# An antibody Fv against an Lrp/AsnC-family transcriptional regulator from Bacillus

The target is a leucine-responsive transcriptional regulator of the Lrp/AsnC family, from Bacillus; the sequence shown may be one domain of it.

Target sequence: MKTDQMDLKILEVLTRDPRISMRELAKKVNLSAPSVAERVRNMESHGIIEGYTTKINYKKLGFTIEAIINITVKNGNYERFKTHIKNYAMVDFCYRISGQSCYMAKIVVRSLEEIEEFIDSISELAHTVTYVVFSEVNTIPKFLETLSE

Starting antibody, with VH called HC and VL called LC, each numbered sequentially: VH: EVQLQESGPSLVKPSQTLSLTCSVTGDSSKSLRWSWIRKFPGNKLEYMGYIRRSGEIEYHPSLKSRISITRDTSKNQHYLQLSSVTTEDTATYYCANYPSSYWGEGTLVTVSA VL: DIVLTQSPATLSVTPGDSVSLSCRASQSVDVKLHWYQQKSHESPRLLIKYATVLLSGIPSRFSGSGSGTDFTLSINSVETEDFGMYFCQQSFSFPYTFGGGTKLEIK

This is the structural model for those sequences.
């Protein structure tokens, strides 16, 4: 599927107001509501729009500590490690990264002890280096701007 | 590479205070907390409480009014006191560490008149 | 308190048999479920931590599976030294609790 400039405009509005009605979205992009709905449906069915989610402030729910864990798997235990990570509730993300045997995970926890519990839970499977997060640089991606003609 | 050993009296009379010592040897630099666990006749295990390296303590709610866990870091020892004991406190008492989960040999304490 | 229910209470087998021991939690404990072995006159020995992670020095015939509320310890081809008591323990929420145990005995 190739997106046109109208599709990009629709995407821009949706990134700012994902709960917008099709009627209001149509007004903002100067199309009929049926036409906008069809474009949105097409972008969803072709995977341009992967879905919608809620961003939650976990710090306000008591998860005040974040850590980045650099993981080097021992003894070929990749499948055991992946299964464990999938089932561990405090894991925000886990990426396979460049370099052999390397993953990077983020955990969101309520105490430093919970970081050590996580490390212990994988200590037979992996070596780790832990980076406690002090702060986040909040960025707003501008990828859609690079696609304008 | 941590060894734990419980010591104390094997017989305690009802209404008295049970006092036990956990002596820790070997490399305990990675231990984050130390626990007291007891095993009753009939193989029931109860996690009585712990003390963290920071000094923070948690007690099982059913024991909170009569349990005390303390330590002497210069002797590398942890202590359990359980006041007002009854025959229902007869058990084998263990100390254990976290995260390595080494357990002591256990000591049988009988509460009997 | 989180109740851990182990079944069966007793499991009688012949060496060489394969067995599975069950531990069911009254609410989710995530993966914070651990398996201990205790032989007569010995201290408990940790076999498996965090549901699936086998400790160094424990024979590979032992394995663990499960998450949430249902957990299994499996022994593939039981050996004579495996007879004894097996306990599950949760570390998800204090007070931490143990199951009632499964006795593995020779038929």

All structures here are models, and every gain or loss in binding is a structure prediction model's own judgement of the interface, not a laboratory measurement.

## HC L32Y with LC D30I and Y50S

This candidate carried three mutations. In the starting design, HC Leu32, in CDR-H1, rested against the target's Glu116. LC Asp30, in CDR-L1, hydrogen-bonded through its side chain to the backbone of the target's Ala89, and LC Tyr50, in CDR-L2, lay against His84, Asp120 and Ser121 of the target.

The candidate ranked far worse by the calculation, and the starting design remained the current lead. The model could not place the new complex with confidence, so no new contacts can be read from it. Isoleucine cannot form the side-chain hydrogen bond that Asp30 made, and serine is much smaller than tyrosine, but the three changes came together and none can be singled out.

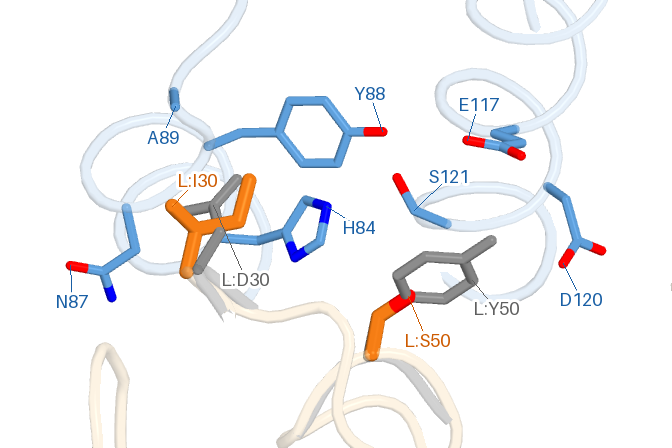
Close-up of LC D30I and Y50S, with the variant laid onto the earlier design's pose: old side chains gray, new ones orange, and target residues His84, Asn87, Tyr88, Ala89, Glu117, Asp120 and Ser121 blue. The close-ups each come from a single predicted structure, whose polar contacts are dashed; the discussion ignores those that don't recur across predictions.

## HC Y98R

HC Tyr98 sits in CDR-H3, where its ring rested against the target's Glu117 in the starting design. The mutation put a positively charged arginine there.

The calculation saw hardly any difference, and the starting design stayed in the lead. Arg98 was modelled in a salt bridge with the target's Asp120. Opposite charges suit each other, but the new pairing probably did no more than make up for the lost aromatic contact.

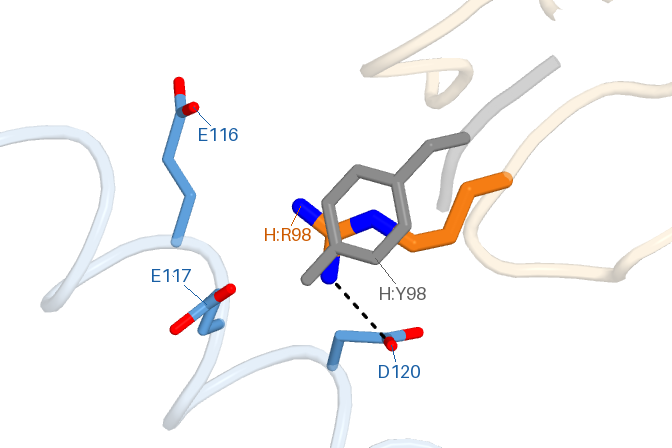
Close-up of HC Y98R with target residues Glu116, Glu117 and Asp120.

## LC D30N

Here LC Asp30 was changed alone, to its uncharged amide counterpart. The aspartate's side chain had been bonded to the backbone of the target's Ala89, which it also touched.

The modelled interface improved, and this candidate became the current lead. Asn30 kept the bond to the backbone of Ala89 and added one to the backbone of Asn87. An amide can both donate and accept hydrogen bonds, which may suit this stretch of exposed target backbone better than a carboxylate. The gain came even though the hydrogen bond from LC Ser56 to the target's Glu124 was lost.

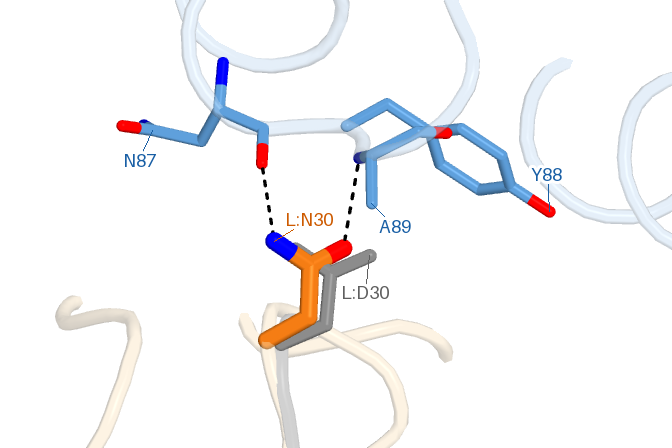
Close-up of LC D30N with target residues Asn87, Tyr88 and Ala89.

## HC Y98F with LC N30D and L54S

Three positions changed in this candidate. In the current lead, HC Tyr98 now hydrogen-bonded to the target's Asp120. LC Asn30 held the backbone of Asn87 and Ala89, and the mutation returned it to aspartate. LC Leu54, in CDR-L2, made only slight contact with Glu124.

The candidate was disfavored by the calculation, and the lead did not change. Phe98, without a hydroxyl, had no steady contact with the target. Asp30 kept its bond to Ala89 but lost the one to Asn87, and Ser54 only grazed Arg80 and Glu124. Since D30N had helped by itself, undoing it probably cost something here, though the share owed to each mutation is unknown.

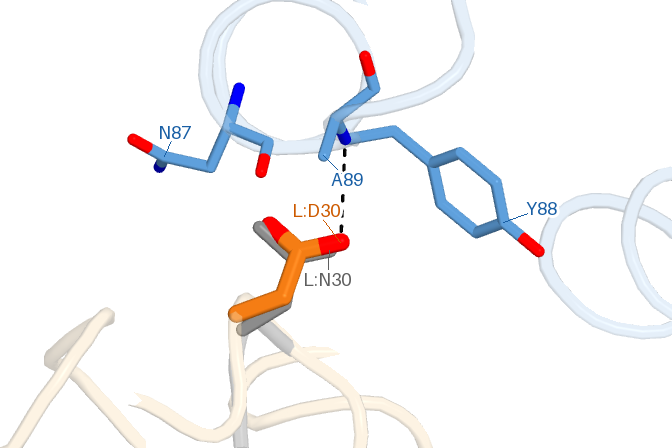
Close-up of LC N30D with target residues Asn87, Tyr88 and Ala89.

## LC K49R

LC Lys49 is a framework residue next to CDR-L2. Its side chain hydrogen-bonded to the backbone of Asp120 and to Ser123, and formed salt bridges with Asp120 and Glu124, all on the target. The mutation kept the positive charge on a larger side chain.

The predicted interface deteriorated, so Lys49 was retained in the lead. Arg49 reproduced every one of those contacts, but HC Tyr98 lost its hydrogen bond to Asp120 and LC Tyr50 lost its contact with the same residue. With the charge unchanged, the bulk of arginine is the likelier culprit, perhaps by disturbing its neighbors around Asp120.

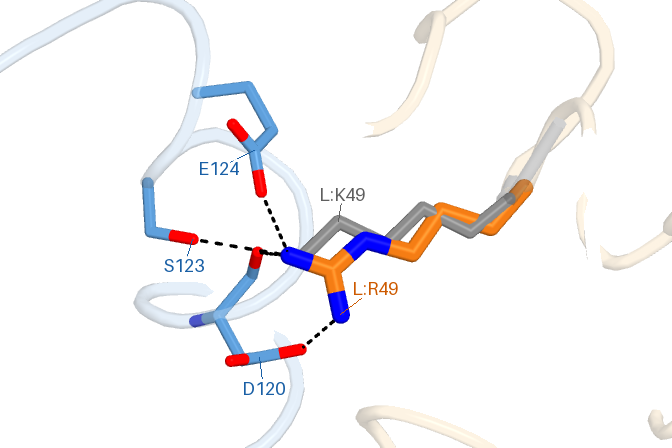
Close-up of LC K49R with target residues Asp120, Ser123 and Glu124.

## HC R53K

HC Arg53, in CDR-H2, had no steady contact with the target in the current lead. The mutation exchanged one positively charged side chain for another.

The predicted ranking was essentially unchanged, and the lead stood. Lys53 made no steady contact either, which fits a conservative swap at a position that was not engaged in the model.

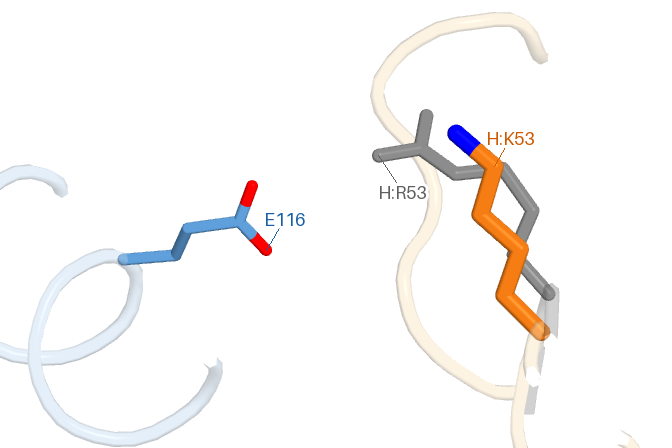
Close-up of HC R53K with target residue Glu116.

## LC Y50F

LC Tyr50 lay against the target's His84, Asp120 and Ser121. This mutation removed its hydroxyl and kept the ring.

The candidate ranked better in the calculation and became the current lead. Phe50 kept all three contacts and also reached Tyr88 and Glu117 of the target. The tyrosine hydroxyl had made no hydrogen bond in the model, so little was given up, and a less polar ring may bury more comfortably here.

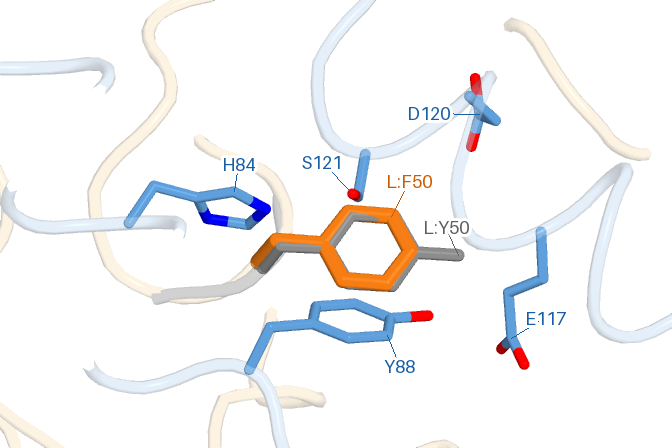
Close-up of LC Y50F with target residues His84, Tyr88, Glu117, Asp120 and Ser121.

## HC P99E

HC Pro99, in CDR-H3, rested against the target's Asp120. The mutation replaced this compact, uncharged residue with an acidic one.

The calculation ranked the candidate worse, and the lead kept Pro99. Glu99 sat close to Asp120, and two negative charges repel, which is the probable reason. Nearby, the hydrogen bond from HC Tyr98 to Asp120 and the salt bridge from LC Lys49 to Glu124 both disappeared.

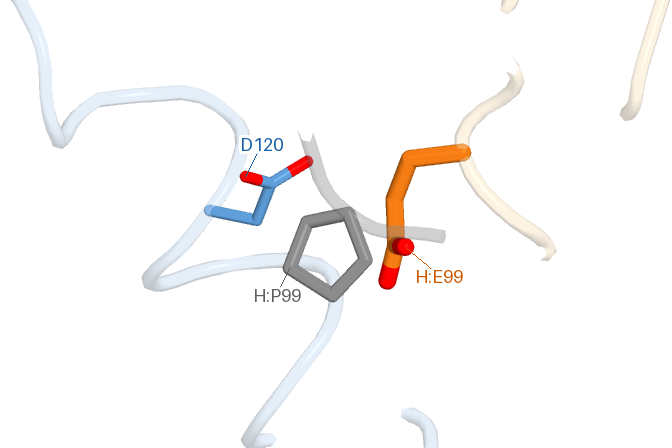
Close-up of HC P99E with target residue Asp120.

## HC L32F

HC Leu32 was still in contact with the target's Glu116. The mutation enlarged it to an aromatic ring.

By the model's reckoning the result was a tie, so the lead kept Leu32. Phe32 touched Glu113 as well as Glu116, a reach that probably comes from its size, yet the extra contact brought no predicted gain.

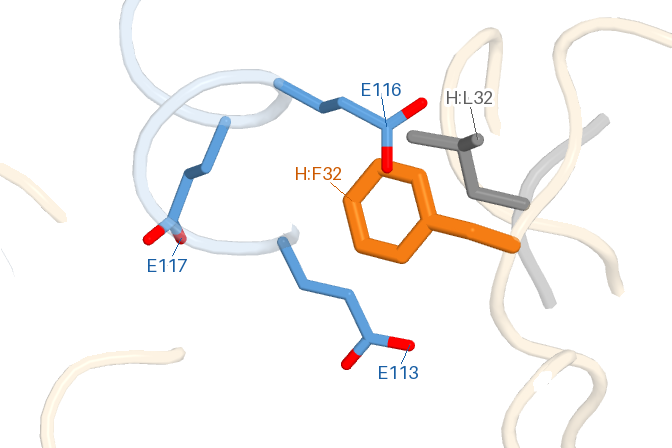
Close-up of HC L32F with target residues Glu113, Glu116 and Glu117.

## HC P99S with LC N30F and K32M

This candidate changed three residues that touched the target: HC Pro99, against Asp120; LC Asn30, bonded to the backbone of Asn87 and Ala89; and LC Lys32, in CDR-L1, which formed a salt bridge with Glu117.

It ranked far worse in the prediction, and the lead was unchanged. The complex had no reliable modelled pose, so its contacts cannot be described. Methionine has no charge with which to answer Glu117, and phenylalanine's side chain cannot hydrogen-bond as asparagine's does; either loss may have contributed, but the three mutations were not separated.

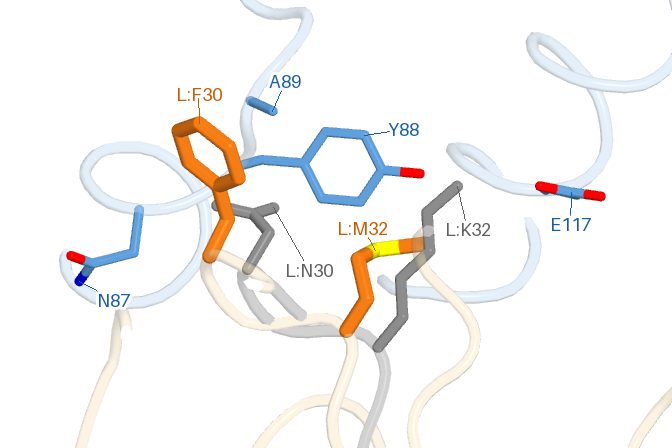
Close-up of LC N30F and K32M with target residues Asn87, Tyr88, Ala89 and Glu117.

## HC R52S and P99E with LC K49V

Again there were three mutations. HC Arg52, in CDR-H2, lay against the target's Glu113; HC Pro99 touched Asp120; and LC Lys49 held Asp120, Ser123 and Glu124 through its hydrogen bonds and salt bridges.

The calculation strongly disfavored the combination, and the lead carried on unaltered. Once more the model gave no trustworthy placement. P99E had already ranked worse by itself, though by less. The two other mutations removed positive charges facing an acidic surface, which plausibly deepened the loss, but their separate effects are unknown.

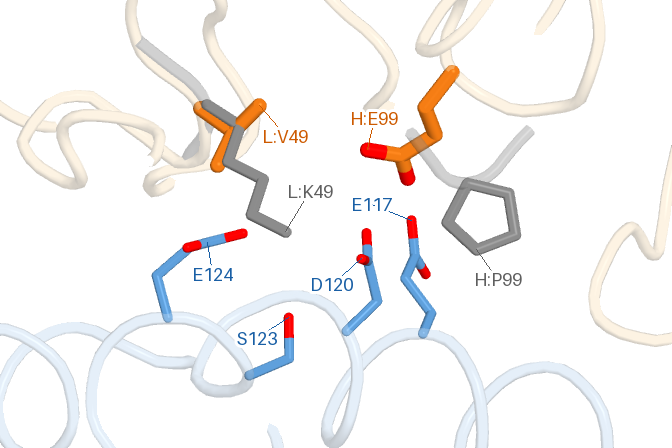
Close-up of LC K49V and HC P99E, with the variant laid onto the earlier design's pose, and target residues Glu117, Asp120, Ser123 and Glu124.

## LC L54I

LC Leu54 made only faint contact with the target's Arg80 and Glu124. The mutation swapped it for an isomer of the same size and polarity.

The predicted interface came out level, and Leu54 stayed in the lead. Ile54 touched Glu124 only lightly, while LC Ser56 regained a hydrogen bond to that residue. A near-neutral result is unsurprising for so similar a side chain at the margin of the interface.

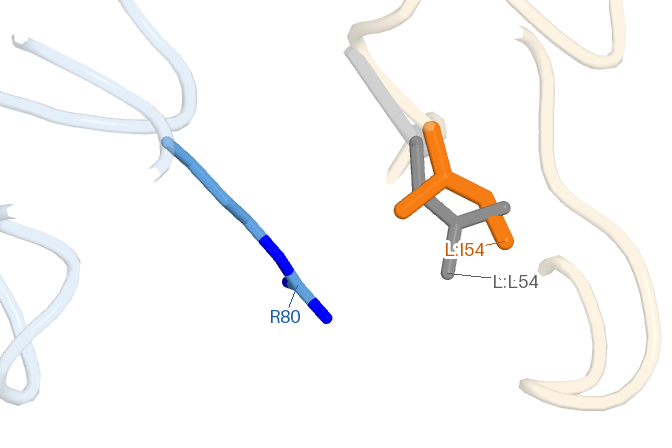
Close-up of LC L54I with target residue Arg80.

## HC L32F and R52Y with LC T52I

This candidate combined three mutations. HC Leu32 touched Glu116, HC Arg52 lay against Glu113, and LC Thr52, in CDR-L2, only brushed Arg80 and His84, all on the target.

The modelled interface improved, and the candidate became the current lead. Phe32 again touched Glu113 and Glu116. Tyr52 hydrogen-bonded through its side chain to the backbone of Glu113 and to Glu116, while Ile52 settled against Arg80, Thr83 and His84. LC Lys49 also gained closer contact with Asp120. Because L32F had made no difference alone, the gain probably depends on R52Y, T52I or the combination; the greater nonpolar bulk of Ile52 is one plausible contributor.

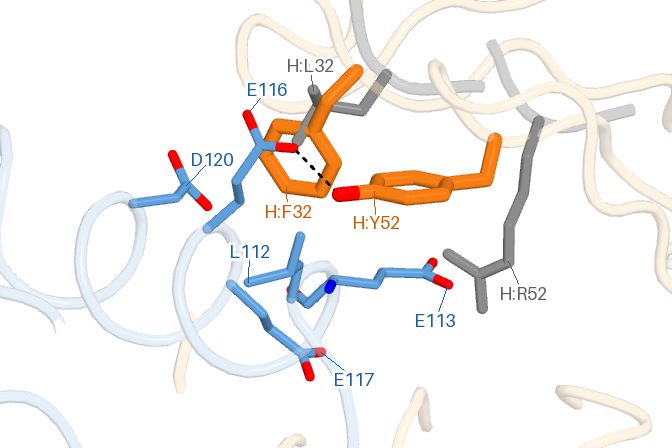
Close-up of HC R52Y and L32F with target residues Leu112, Glu113, Glu116, Glu117 and Asp120.

## HC Y98Q

HC Tyr98 both hydrogen-bonded to the target's Asp120 and rested against it. The mutation kept a polar side chain but removed the ring.

The candidate ranked about level with the lead in the calculation, so Tyr98 was retained. Gln98 preserved the hydrogen bond. HC Phe32 gained contact with Asp120 while LC Lys49 lost some of its own, so the modelled changes roughly offset one another.

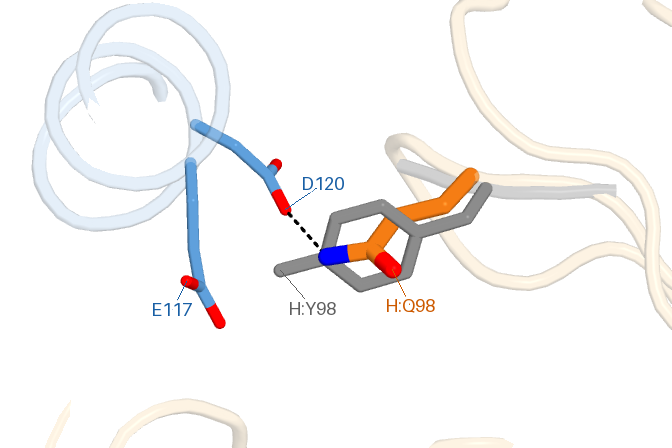
Close-up of HC Y98Q with target residues Glu117 and Asp120.

## The best design

The best design carries HC L32F and R52Y with LC D30N, Y50F and T52I, and is predicted to bind far better than the starting antibody. Its modelled pose is confident.

Final design: VH: EVQLQESGPSLVKPSQTLSLTCSVTGDSSKSFRWSWIRKFPGNKLEYMGYIYRSGEIEYHPSLKSRISITRDTSKNQHYLQLSSVTTEDTATYYCANYPSSYWGEGTLVTVSA VL: DIVLTQSPATLSVTPGDSVSLSCRASQSVNVKLHWYQQKSHESPRLLIKFAIVLLSGIPSRFSGSGSGTDFTLSINSVETEDFGMYFCQQSFSFPYTFGGGTKLEIK

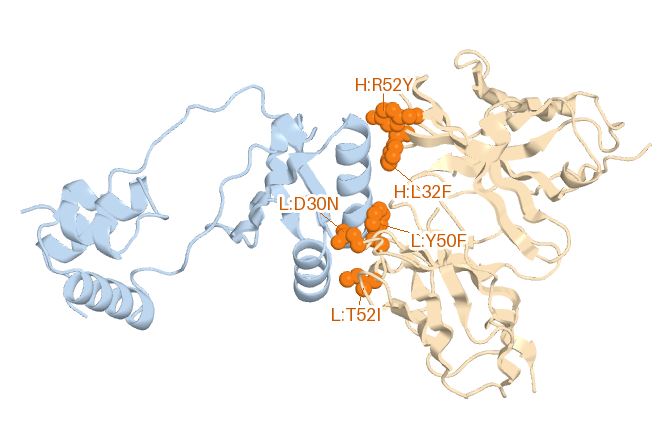
The whole final complex, target pale blue and binder pale orange, with the side chains that differ from the start as orange spheres.

## What this target wants from a binder

The predictions favor a binder that meets two different surfaces. The first is acidic: Glu113, Glu116, Glu117, Asp120 and Glu124 of the target. Lysine suits LC 49, where arginine ranked worse despite having the same charge. LC Lys32 and HC Arg33 also form salt bridges in the final model; Arg33 was never varied, and Lys32 only within a combination that failed in the calculation. Positive charge is not required everywhere, since tyrosine at HC 52 came in with an improved combination and hydrogen-bonds to this surface.

At HC 98, tyrosine, arginine and glutamine ranked alike, each able to make a polar contact with Asp120. Phenylalanine made none, though it was tried only alongside other changes. HC 99 favors compact proline, and glutamate is best avoided there. HC 32 accepts leucine or phenylalanine about equally.

The second surface is less charged, running from Arg80, Thr83 and His84 to the loop at Asn87, Tyr88 and Ala89. Asparagine at LC 30 is favored over aspartate for bonding the loop's backbone. Phenylalanine is favored over tyrosine at LC 50, and isoleucine at LC 52 looks promising, though its effect was never isolated. LC 54 seems to matter little, as leucine and isoleucine ranked the same.

Above all, the predictions warn against adding negative charge beside Asp120, and against replacing several contact residues at once with side chains that cannot do the same job.